Mutating a nanobody against the bacterial UPF0235 protein CL909_00515

Target sequence: MSAQNSAFSWQEDKLVLQIFLQPSTSQNEWCGRHDGRIRLRVTAPPIDNQANVECVKFLAKSLKTAKTNVSVIRGQTSRAKTVEVLNPDPDCWQKILTELVAD

Starting nanobody (VHH) sequence: QVQLVESGGGLVQAGGSLRLSCAASGFTISDLVIYWYRQAPGKEREWVAAIFGGGGVTRYADSVKGRFTISRDNAKNTVYLQMNSLKPEDTAVYYCNVQGISSSGGILNYWGQGTQVTVSA

Modelled complex:
Amino acid sequence: MSAQNSAFSWQEDKLVLQIFLQPSTSQNEWCGRHDGRIRLRVTAPPIDNQANVECVKFLAKSLKTAKTNVSVIRGQTSRAKTVEVLNPDPDCWQKILTELVAD
Amino acid sequence: QVQLVESGGGLVQAGGSLRLSCAASGFTISDLVIYWYRQAPGKEREWVAAIFGGGGVTRYADSVKGRFTISRDNAKNTVYLQMNSLKPEDTAVYYCNVQGISSSGGILNYWGQGTQVTVSA
Repeated sequence: MSAQNSAFSWQEDKLVLQIFLQPSTSQNEWCGRHDGRIRLRVTAPPIDNQANVECVKFLAKSLKTAKTNVSVIRGQTSRAKTVEVLNPDPDCWQKILTELVAD
Repeated sequence: QVQLVESGGGLVQAGGSLRLSCAASGFTISDLVIYWYRQAPGKEREWVAAIFGGGGVTRYADSVKGRFTISRDNAKNTVYLQMNSLKPEDTAVYYCNVQGISSSGGILNYWGQGTQVTVSA
């Protein structure tokens, strides 16, 4: 078996992201990788619900999909999160993926 | 070694058809997401079509819906792009792209070399 992808995978047409969420930052941004996960910075404070809401909003915007298409499925109370994204824009995702590989 | 090789490009008159192939070696495509992208002279590379693993769901850019069909032949480890009703605007180098996992856990983003499609008026 190939090595497990710790940053993303596809489950059928769902994009599954392994996120390390860094709250209370000056801006929302994709920041390379941390411990095999995609590091995301969000402006919301480290209260899990607020940070989760901002994470979902930022991912939806980044991938040009509806907020209802973005779900935190694991790690609701942890910085290490698993997030499913339905219908991500392929051009937006490819640009993000290219940046992640360059890191 | 992972390889993606596109073929089937060429010169065709507007209204014509071509079928592009993307043959994969070094990995099995049956459960992977395969994309076709294209890049016209002076433009950014743009997404054209996708085929997802499992159930074989397909997605298309608006500019090609109804004219292009992506399909996969798992026995031949090959993805196809059937292009019908071609227009001069479809002139581009067409690339297949596969996203996956390296054995070391790194992010993989494989591109083929591309195949030229030229559609004359």

Structures and outcomes here were all computed, so experiments might show different binding effects. Residues are numbered sequentially along each chain, without an antibody numbering scheme.

The starting nanobody engaged the target through its framework and all three CDR loops. Its Tyr35, Tyr37, Trp47 and Trp111 lay against the target's helical Pro90–Gln94 stretch, while its Val33 and Phe52 rested on target Trp10. In CDR3, Ile107 contacted target Phe8 and Val101, and Asn97, Gln99 and Asn109 supplied hydrogen bonds. The nanobody's Glu44 and Arg59 formed salt bridges with target Lys95 and Asp13, respectively. Each mutant was built from and compared with the reference, the best design up to that point.

1. The p.Ile101Ser mutant was predicted to gain affinity. Ile101 in CDR3 had made no lasting contact, whereas serine nestled against target Ser6 and Phe8 and hydrogen-bonded through its backbone to Ser6, as well as to the backbone of Ala7. A small polar residue probably let the loop approach this segment closely, outweighing lost contacts at nanobody Gln99 and Asn109. This mutant became the reference.

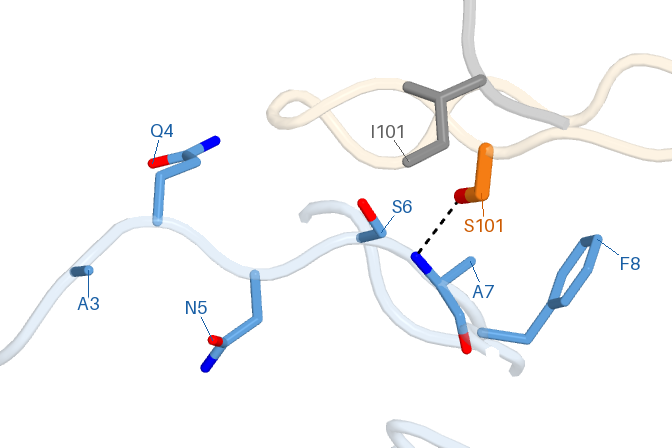
The p.Ile101Ser site beside target Ala3 to Phe8, with the old side chain gray, the new one orange and target residues blue. In every panel, a dashed line is a polar contact in that particular model; the discussion ignores those that don't recur across predictions.

2. The modelled effect of p.Gly55Ser with p.Leu108Ile was negligible. Neither original residue had held a steady contact. Ser55 in CDR2 added a hydrogen bond to target Glu12, Ile108 in CDR3 grazed target Phe8, and nanobody Ser101 rearranged its bonds. The extra hydrogen bonding brought no evident net benefit, and the reference stood.

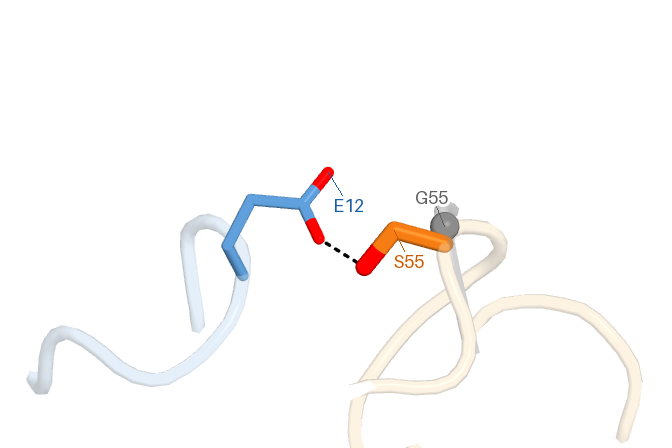
The p.Gly55Ser site with target Glu12.

3. Together, p.Tyr35Arg and p.Ser101Phe seemed to diminish predicted affinity severely. Tyr35 in CDR1 had lightly touched target Trp10, Pro90 and Trp93, and Ser101 had held target Ser6 to Phe8. The mutant could not be placed reliably on the target, leaving no new contacts to interpret. Added charge, added bulk or both could have been responsible, and the pair was discarded.

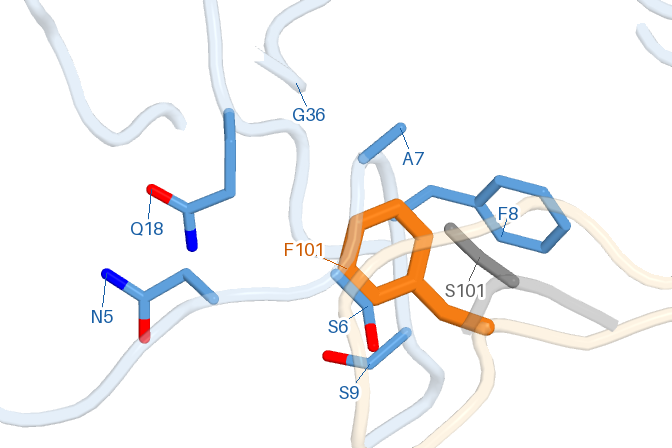
The p.Ser101Phe site, laid onto the earlier pose, near target Asn5 to Ser9.

4. Computed binding after p.Phe52Leu and p.Ile107Leu was stronger. In CDR2, Leu52 kept target Trp10 but released Glu12 and Asp13, and nearby nanobody Val57 took up Glu12. In CDR3, Leu107 exchanged target Ala7 for Leu97 while retaining Phe8, Arg33, Leu100 and Val101. The nanobody's Glu44 salt bridge disappeared. Leucine may have fitted the largely hydrophobic patch around position 107 better, but neither mutation was tested alone. Both entered the reference.

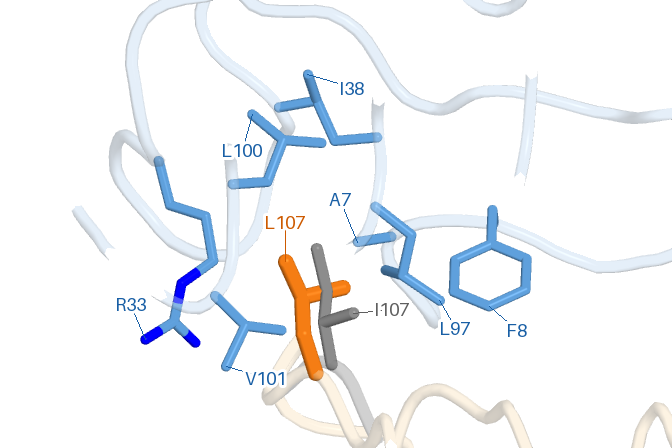
The p.Ile107Leu site among target Phe8, Arg33, Leu97, Leu100 and Val101.

5. The mutant carrying p.Ser103Ala and p.Ser104Thr was expected to keep the reference's affinity. Ser103 had rested on target Gln4 and made a backbone-to-backbone hydrogen bond with Asn5, whereas alanine only brushed Asn5 and Ser6. Position 104 stayed peripheral. These contacts at the CDR3 tip appeared dispensable, and the reference was unchanged.

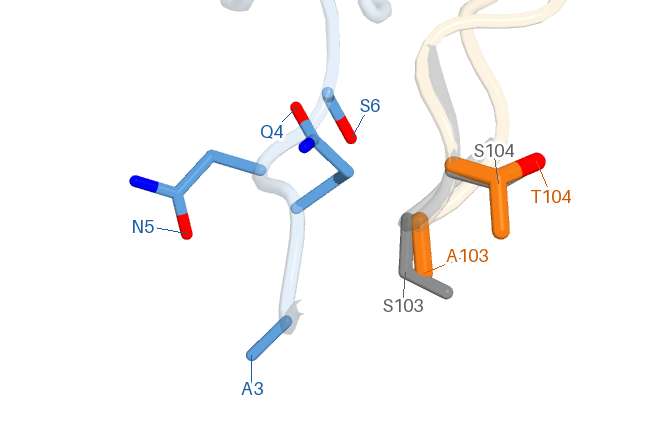
The p.Ser103Ala and p.Ser104Thr sites beside target Ala3 to Ser6.

6. The predicted effect of p.Ser102Glu with p.Leu107Gln was a large loss of binding. Glu102 lacked serine's backbone hydrogen bond to target Ser6, and nanobody Ser101 also let go of Ser6. Gln107 contacted target Ser6 and Phe8 but left Arg33, Leu97, Leu100 and Val101. A polar amide plausibly suited that greasy patch poorly, although the two effects could not be separated. Neither mutation was kept.

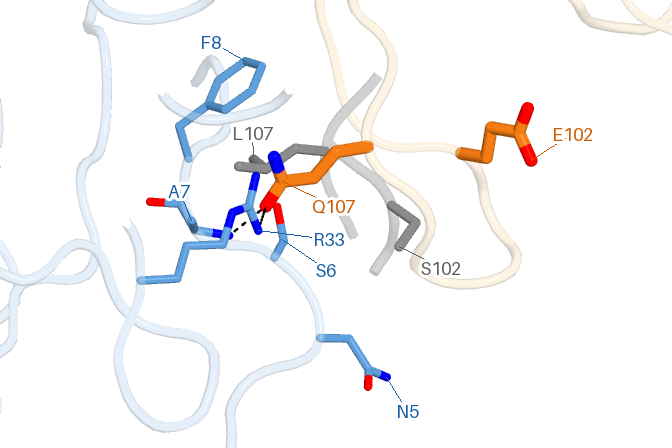
The p.Leu107Gln and p.Ser102Glu sites, with the old nanobody laid onto the new pose, near target Ser6, Phe8 and Arg33.

7. In the model, p.Val57Ile seemed to leave affinity intact. Both branched side chains lay against target Glu12, so the extra carbon apparently found nothing useful to do at this CDR2 position. Valine remained.

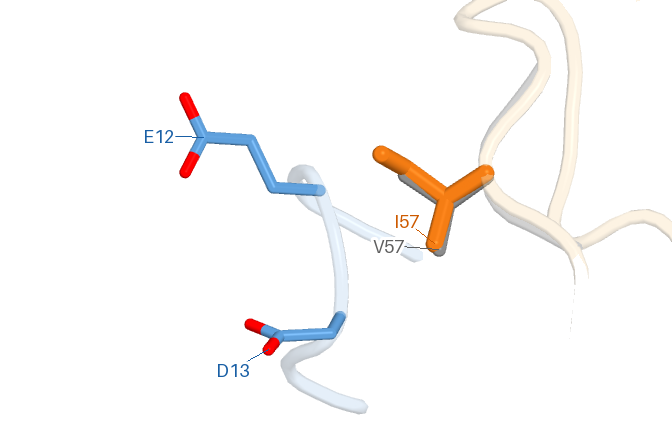
The p.Val57Ile site with target Glu12 and Asp13.

8. Predicted binding after p.Leu107Arg was much weaker. Arginine still reached target Arg33 and Val101 but lost Phe8, Leu97 and Leu100, and it brought a positive charge close to that of Arg33. Nanobody Ser101 also lost its hydrogen bonds to target Ser6 and Ala7. Repulsion and poorer hydrophobic packing were the likely causes, and leucine was retained.

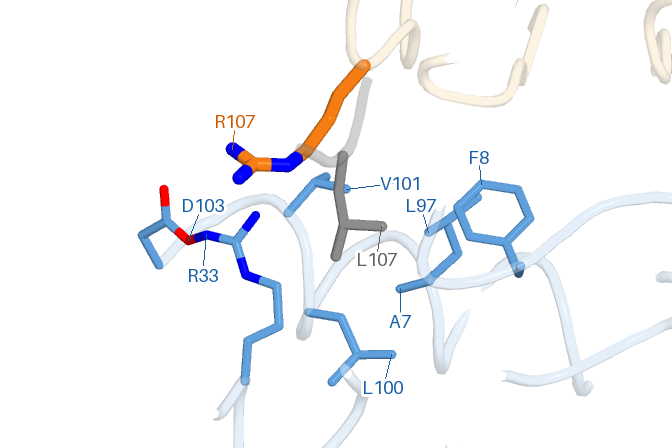
The p.Leu107Arg site among target Phe8, Arg33, Leu97, Leu100 and Val101.

9. The p.Tyr35Ser mutant was predicted to lose much of its affinity. In the current reference, Tyr35 lay against target Pro90 and Gln94 and hydrogen-bonded to the Pro90 backbone. Serine made no stable contact, presumably because its hydroxyl could not reach the helix and it had no ring to pack there. The mutation was rejected.

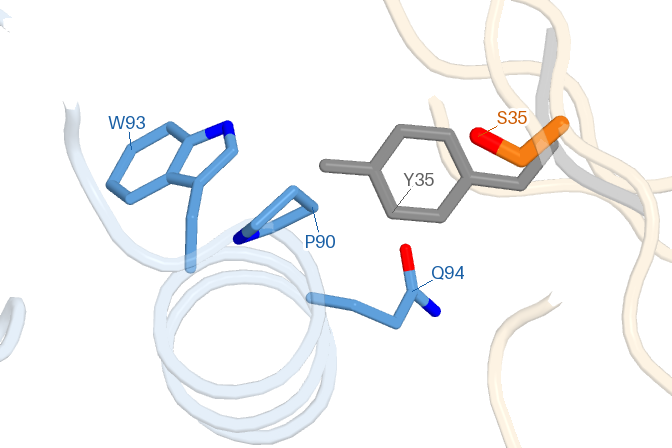
The p.Tyr35Ser site facing target Pro90, Trp93 and Gln94.

10. The computed effect of p.Arg59His with p.Asn109Arg was a sharp drop in binding. Arg59 in CDR2 had by now only skimmed target Asp13, Asn87 and Pro88, and histidine settled on Pro90. Asn109 had hydrogen-bonded to target Gln94 and Thr98 and leaned on Leu97, whereas arginine merely grazed Thr98 and Val101. Losing those helix contacts may have contributed, but neither mutation could be blamed alone. Both were dropped.

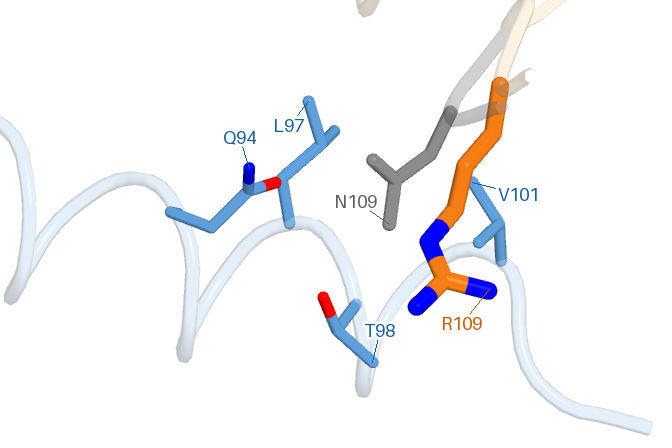
The p.Asn109Arg site beside target Gln94, Leu97, Thr98 and Val101.

11. The p.Gln99Val mutation seemed to preserve modelled affinity. Valine kept the contact with target Leu97 but could not hydrogen-bond to Trp93. Nanobody Asn109 and Trp111 lost contacts with target Gln94, while new packing around target Pro90 and Asp91 perhaps compensated. Glutamine stayed in the reference.

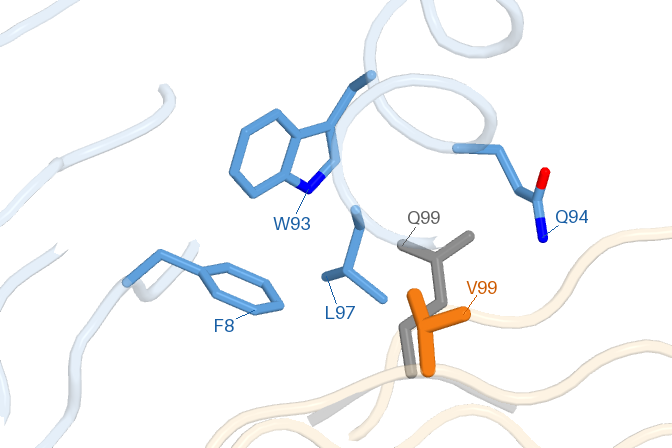
The p.Gln99Val site near target Phe8, Trp93, Gln94 and Leu97.

12. Expected binding after p.Arg59Trp was far weaker. Tryptophan packed against target Asn87, Pro88 and Pro90, replacing arginine's glancing contacts, but nanobody Gln99 lost its bond to target Trp93 and Asn109 lost Gln94 and Leu97. A ring here may have disturbed the fit, though the contacts did not clearly explain so large a drop. Arginine was kept.

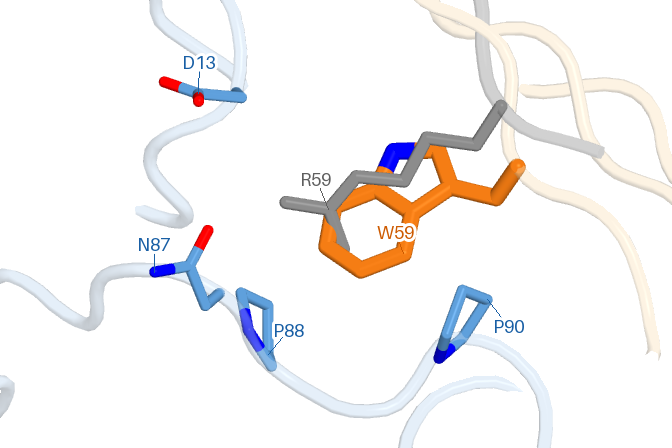
The p.Arg59Trp site with target Asp13, Asn87, Pro88 and Pro90.

13. The p.Gly106Leu mutant was predicted to match the reference. Like glycine, leucine only brushed target Arg33, and neighboring Leu107 lost its contact with target Val101. This CDR3 position apparently had room for a side chain but little use for one, and the mutation was not adopted.

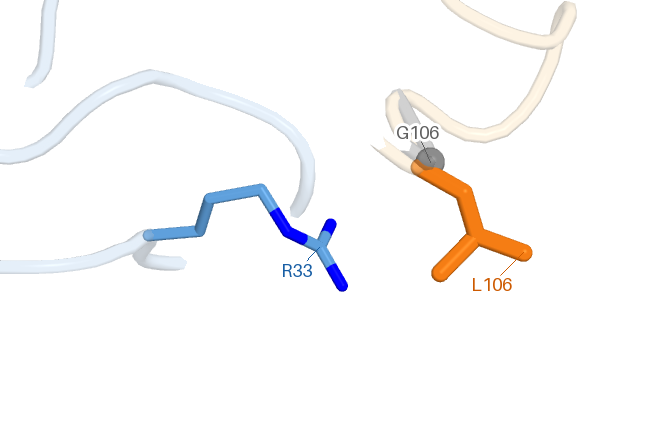
The p.Gly106Leu site with target Arg33.

14. The effect of p.Leu108Ile alone on computed binding was minimal. Either isomer made only fleeting contact with target Leu97, suggesting that position 108 lay largely outside the interface. The reference stood.

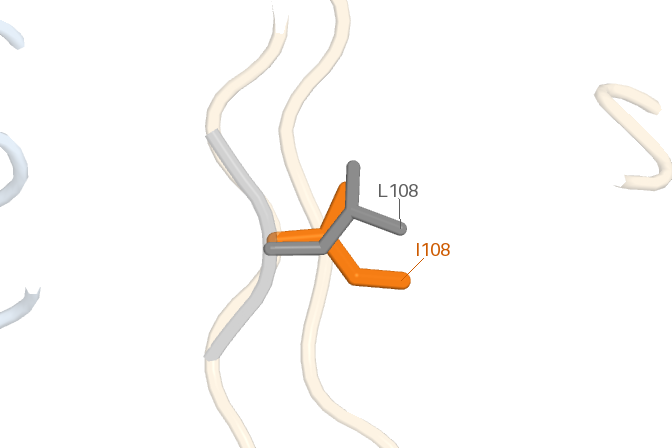
The p.Leu108Ile site, with no target residue close enough to be drawn.

15. The p.Leu52Ile mutation seemed to leave predicted affinity unchanged. Isoleucine rested on target Trp10 just as leucine had, so either aliphatic shape appeared adequate. Nanobody Gln99 and Asn109 lost the same contacts as in mutant 12, a warning against explaining that result by those losses alone. Leucine remained.

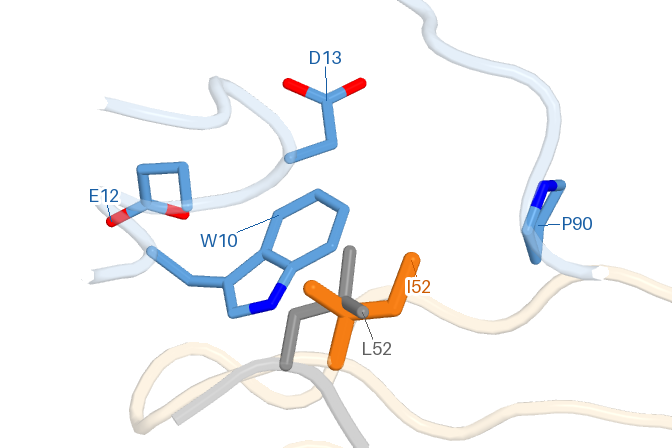
The p.Leu52Ile site near target Trp10, Glu12, Asp13 and Pro90.

16. Modelled binding after p.Ser104Thr alone was about the same. Serine had skimmed target Gln4, Asn5 and Gly36, and threonine skimmed the latter two. The added methyl group probably mattered little at this edge of the interface, and it was not carried forward.

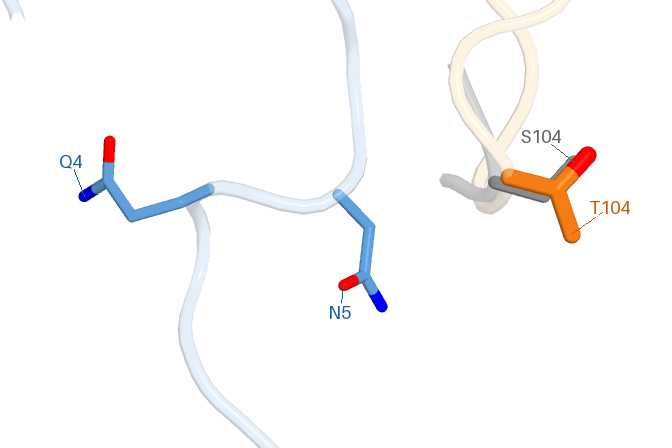
The p.Ser104Thr site with target Gln4 and Asn5.

17. The p.Tyr35Glu mutant was expected to lose affinity heavily. Glutamate gave up tyrosine's hold on target Pro90 and only grazed Gln94. The nanobody shifted, breaking hydrogen bonds from its Tyr37 to target Asp91 and from its Ser101 and Ser102 to target Ser6. As with serine, the missing aromatic ring was a likely cause, and tyrosine stayed.

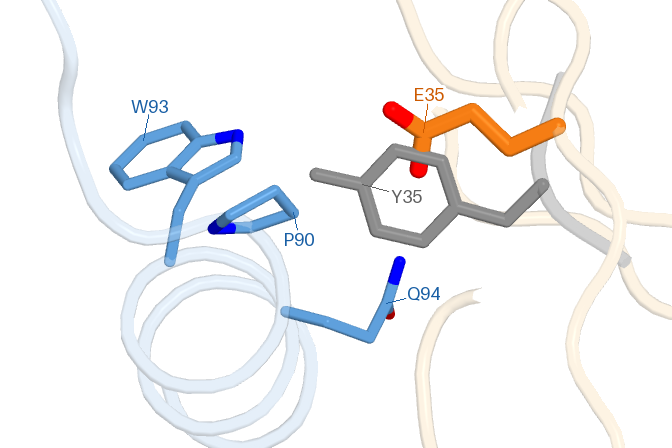
The p.Tyr35Glu site facing target Pro90, Trp93 and Gln94.

18. The predicted effect of p.Asn97Tyr was a steep fall in binding. Asn97 in CDR3 had only lightly touched target Gln94. Tyrosine packed against it, but nanobody Asn109 lost its bond to Gln94, and Val57 and Ser101 lost packing on target Glu12 and Ala7, respectively. Crowding was a possible explanation, though the contacts did not settle it. The mutation was rejected.

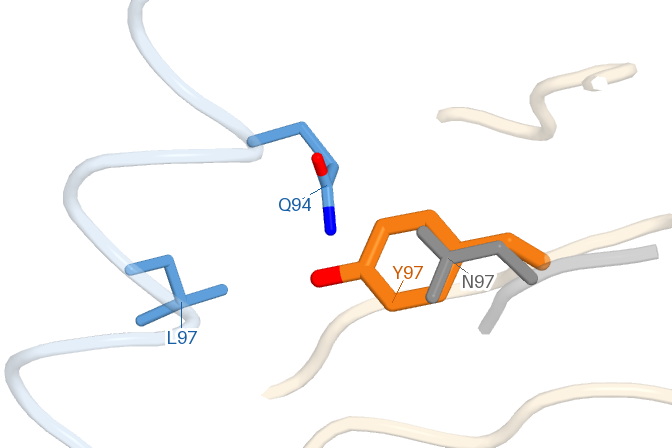
The p.Asn97Tyr site with target Gln94 and Leu97.

The best design overall was mutant 4, carrying p.Phe52Leu, p.Ile101Ser and p.Ile107Leu. It was predicted to bind far better than the starting nanobody, with a confidently modelled interface.

Final sequence: QVQLVESGGGLVQAGGSLRLSCAASGFTISDLVIYWYRQAPGKEREWVAAILGGGGVTRYADSVKGRFTISRDNAKNTVYLQMNSLKPEDTAVYYCNVQGSSSSGGLLNYWGQGTQVTVSA

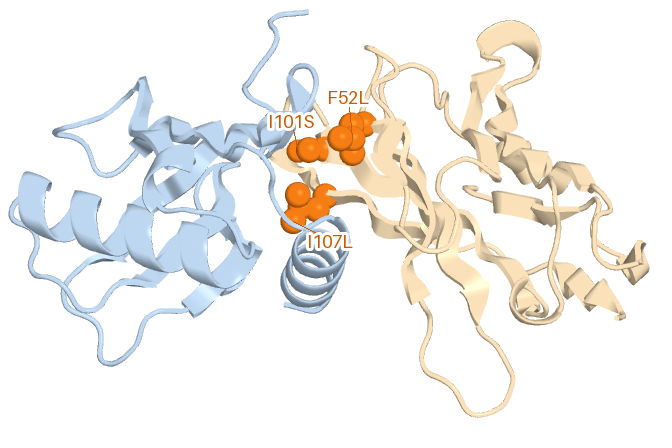
The whole final complex, with the target pale blue, the nanobody pale orange and side chains differing from the start as orange spheres.

The predictions favored a nanobody with tyrosine at position 35 against target Pro90 and Gln94, and an aliphatic residue such as leucine at 107 against target Phe8, Leu97, Leu100 and Val101. They favored small, polar serine at 101, where CDR3 hydrogen-bonded along target Ser6 and Ala7. Leucine or isoleucine at 52 served for target Trp10. Nanobody Tyr37, Trp47, Asn109 and Trp111 completed the hold on the helical surface, although none was tested alone.

The predictions disfavored serine or glutamate at nanobody position 35, a positive charge at 107 beside target Arg33, and large rings at 59 or 97, even where these added packing. Gln107, Glu102, Phe101, Arg35, His59 and Arg109 fared badly only in pairs, so they warranted caution without individual blame. The substitutions tried at 55, 57, 99, 103, 104, 106 and 108 were tolerated but offered no predicted gain.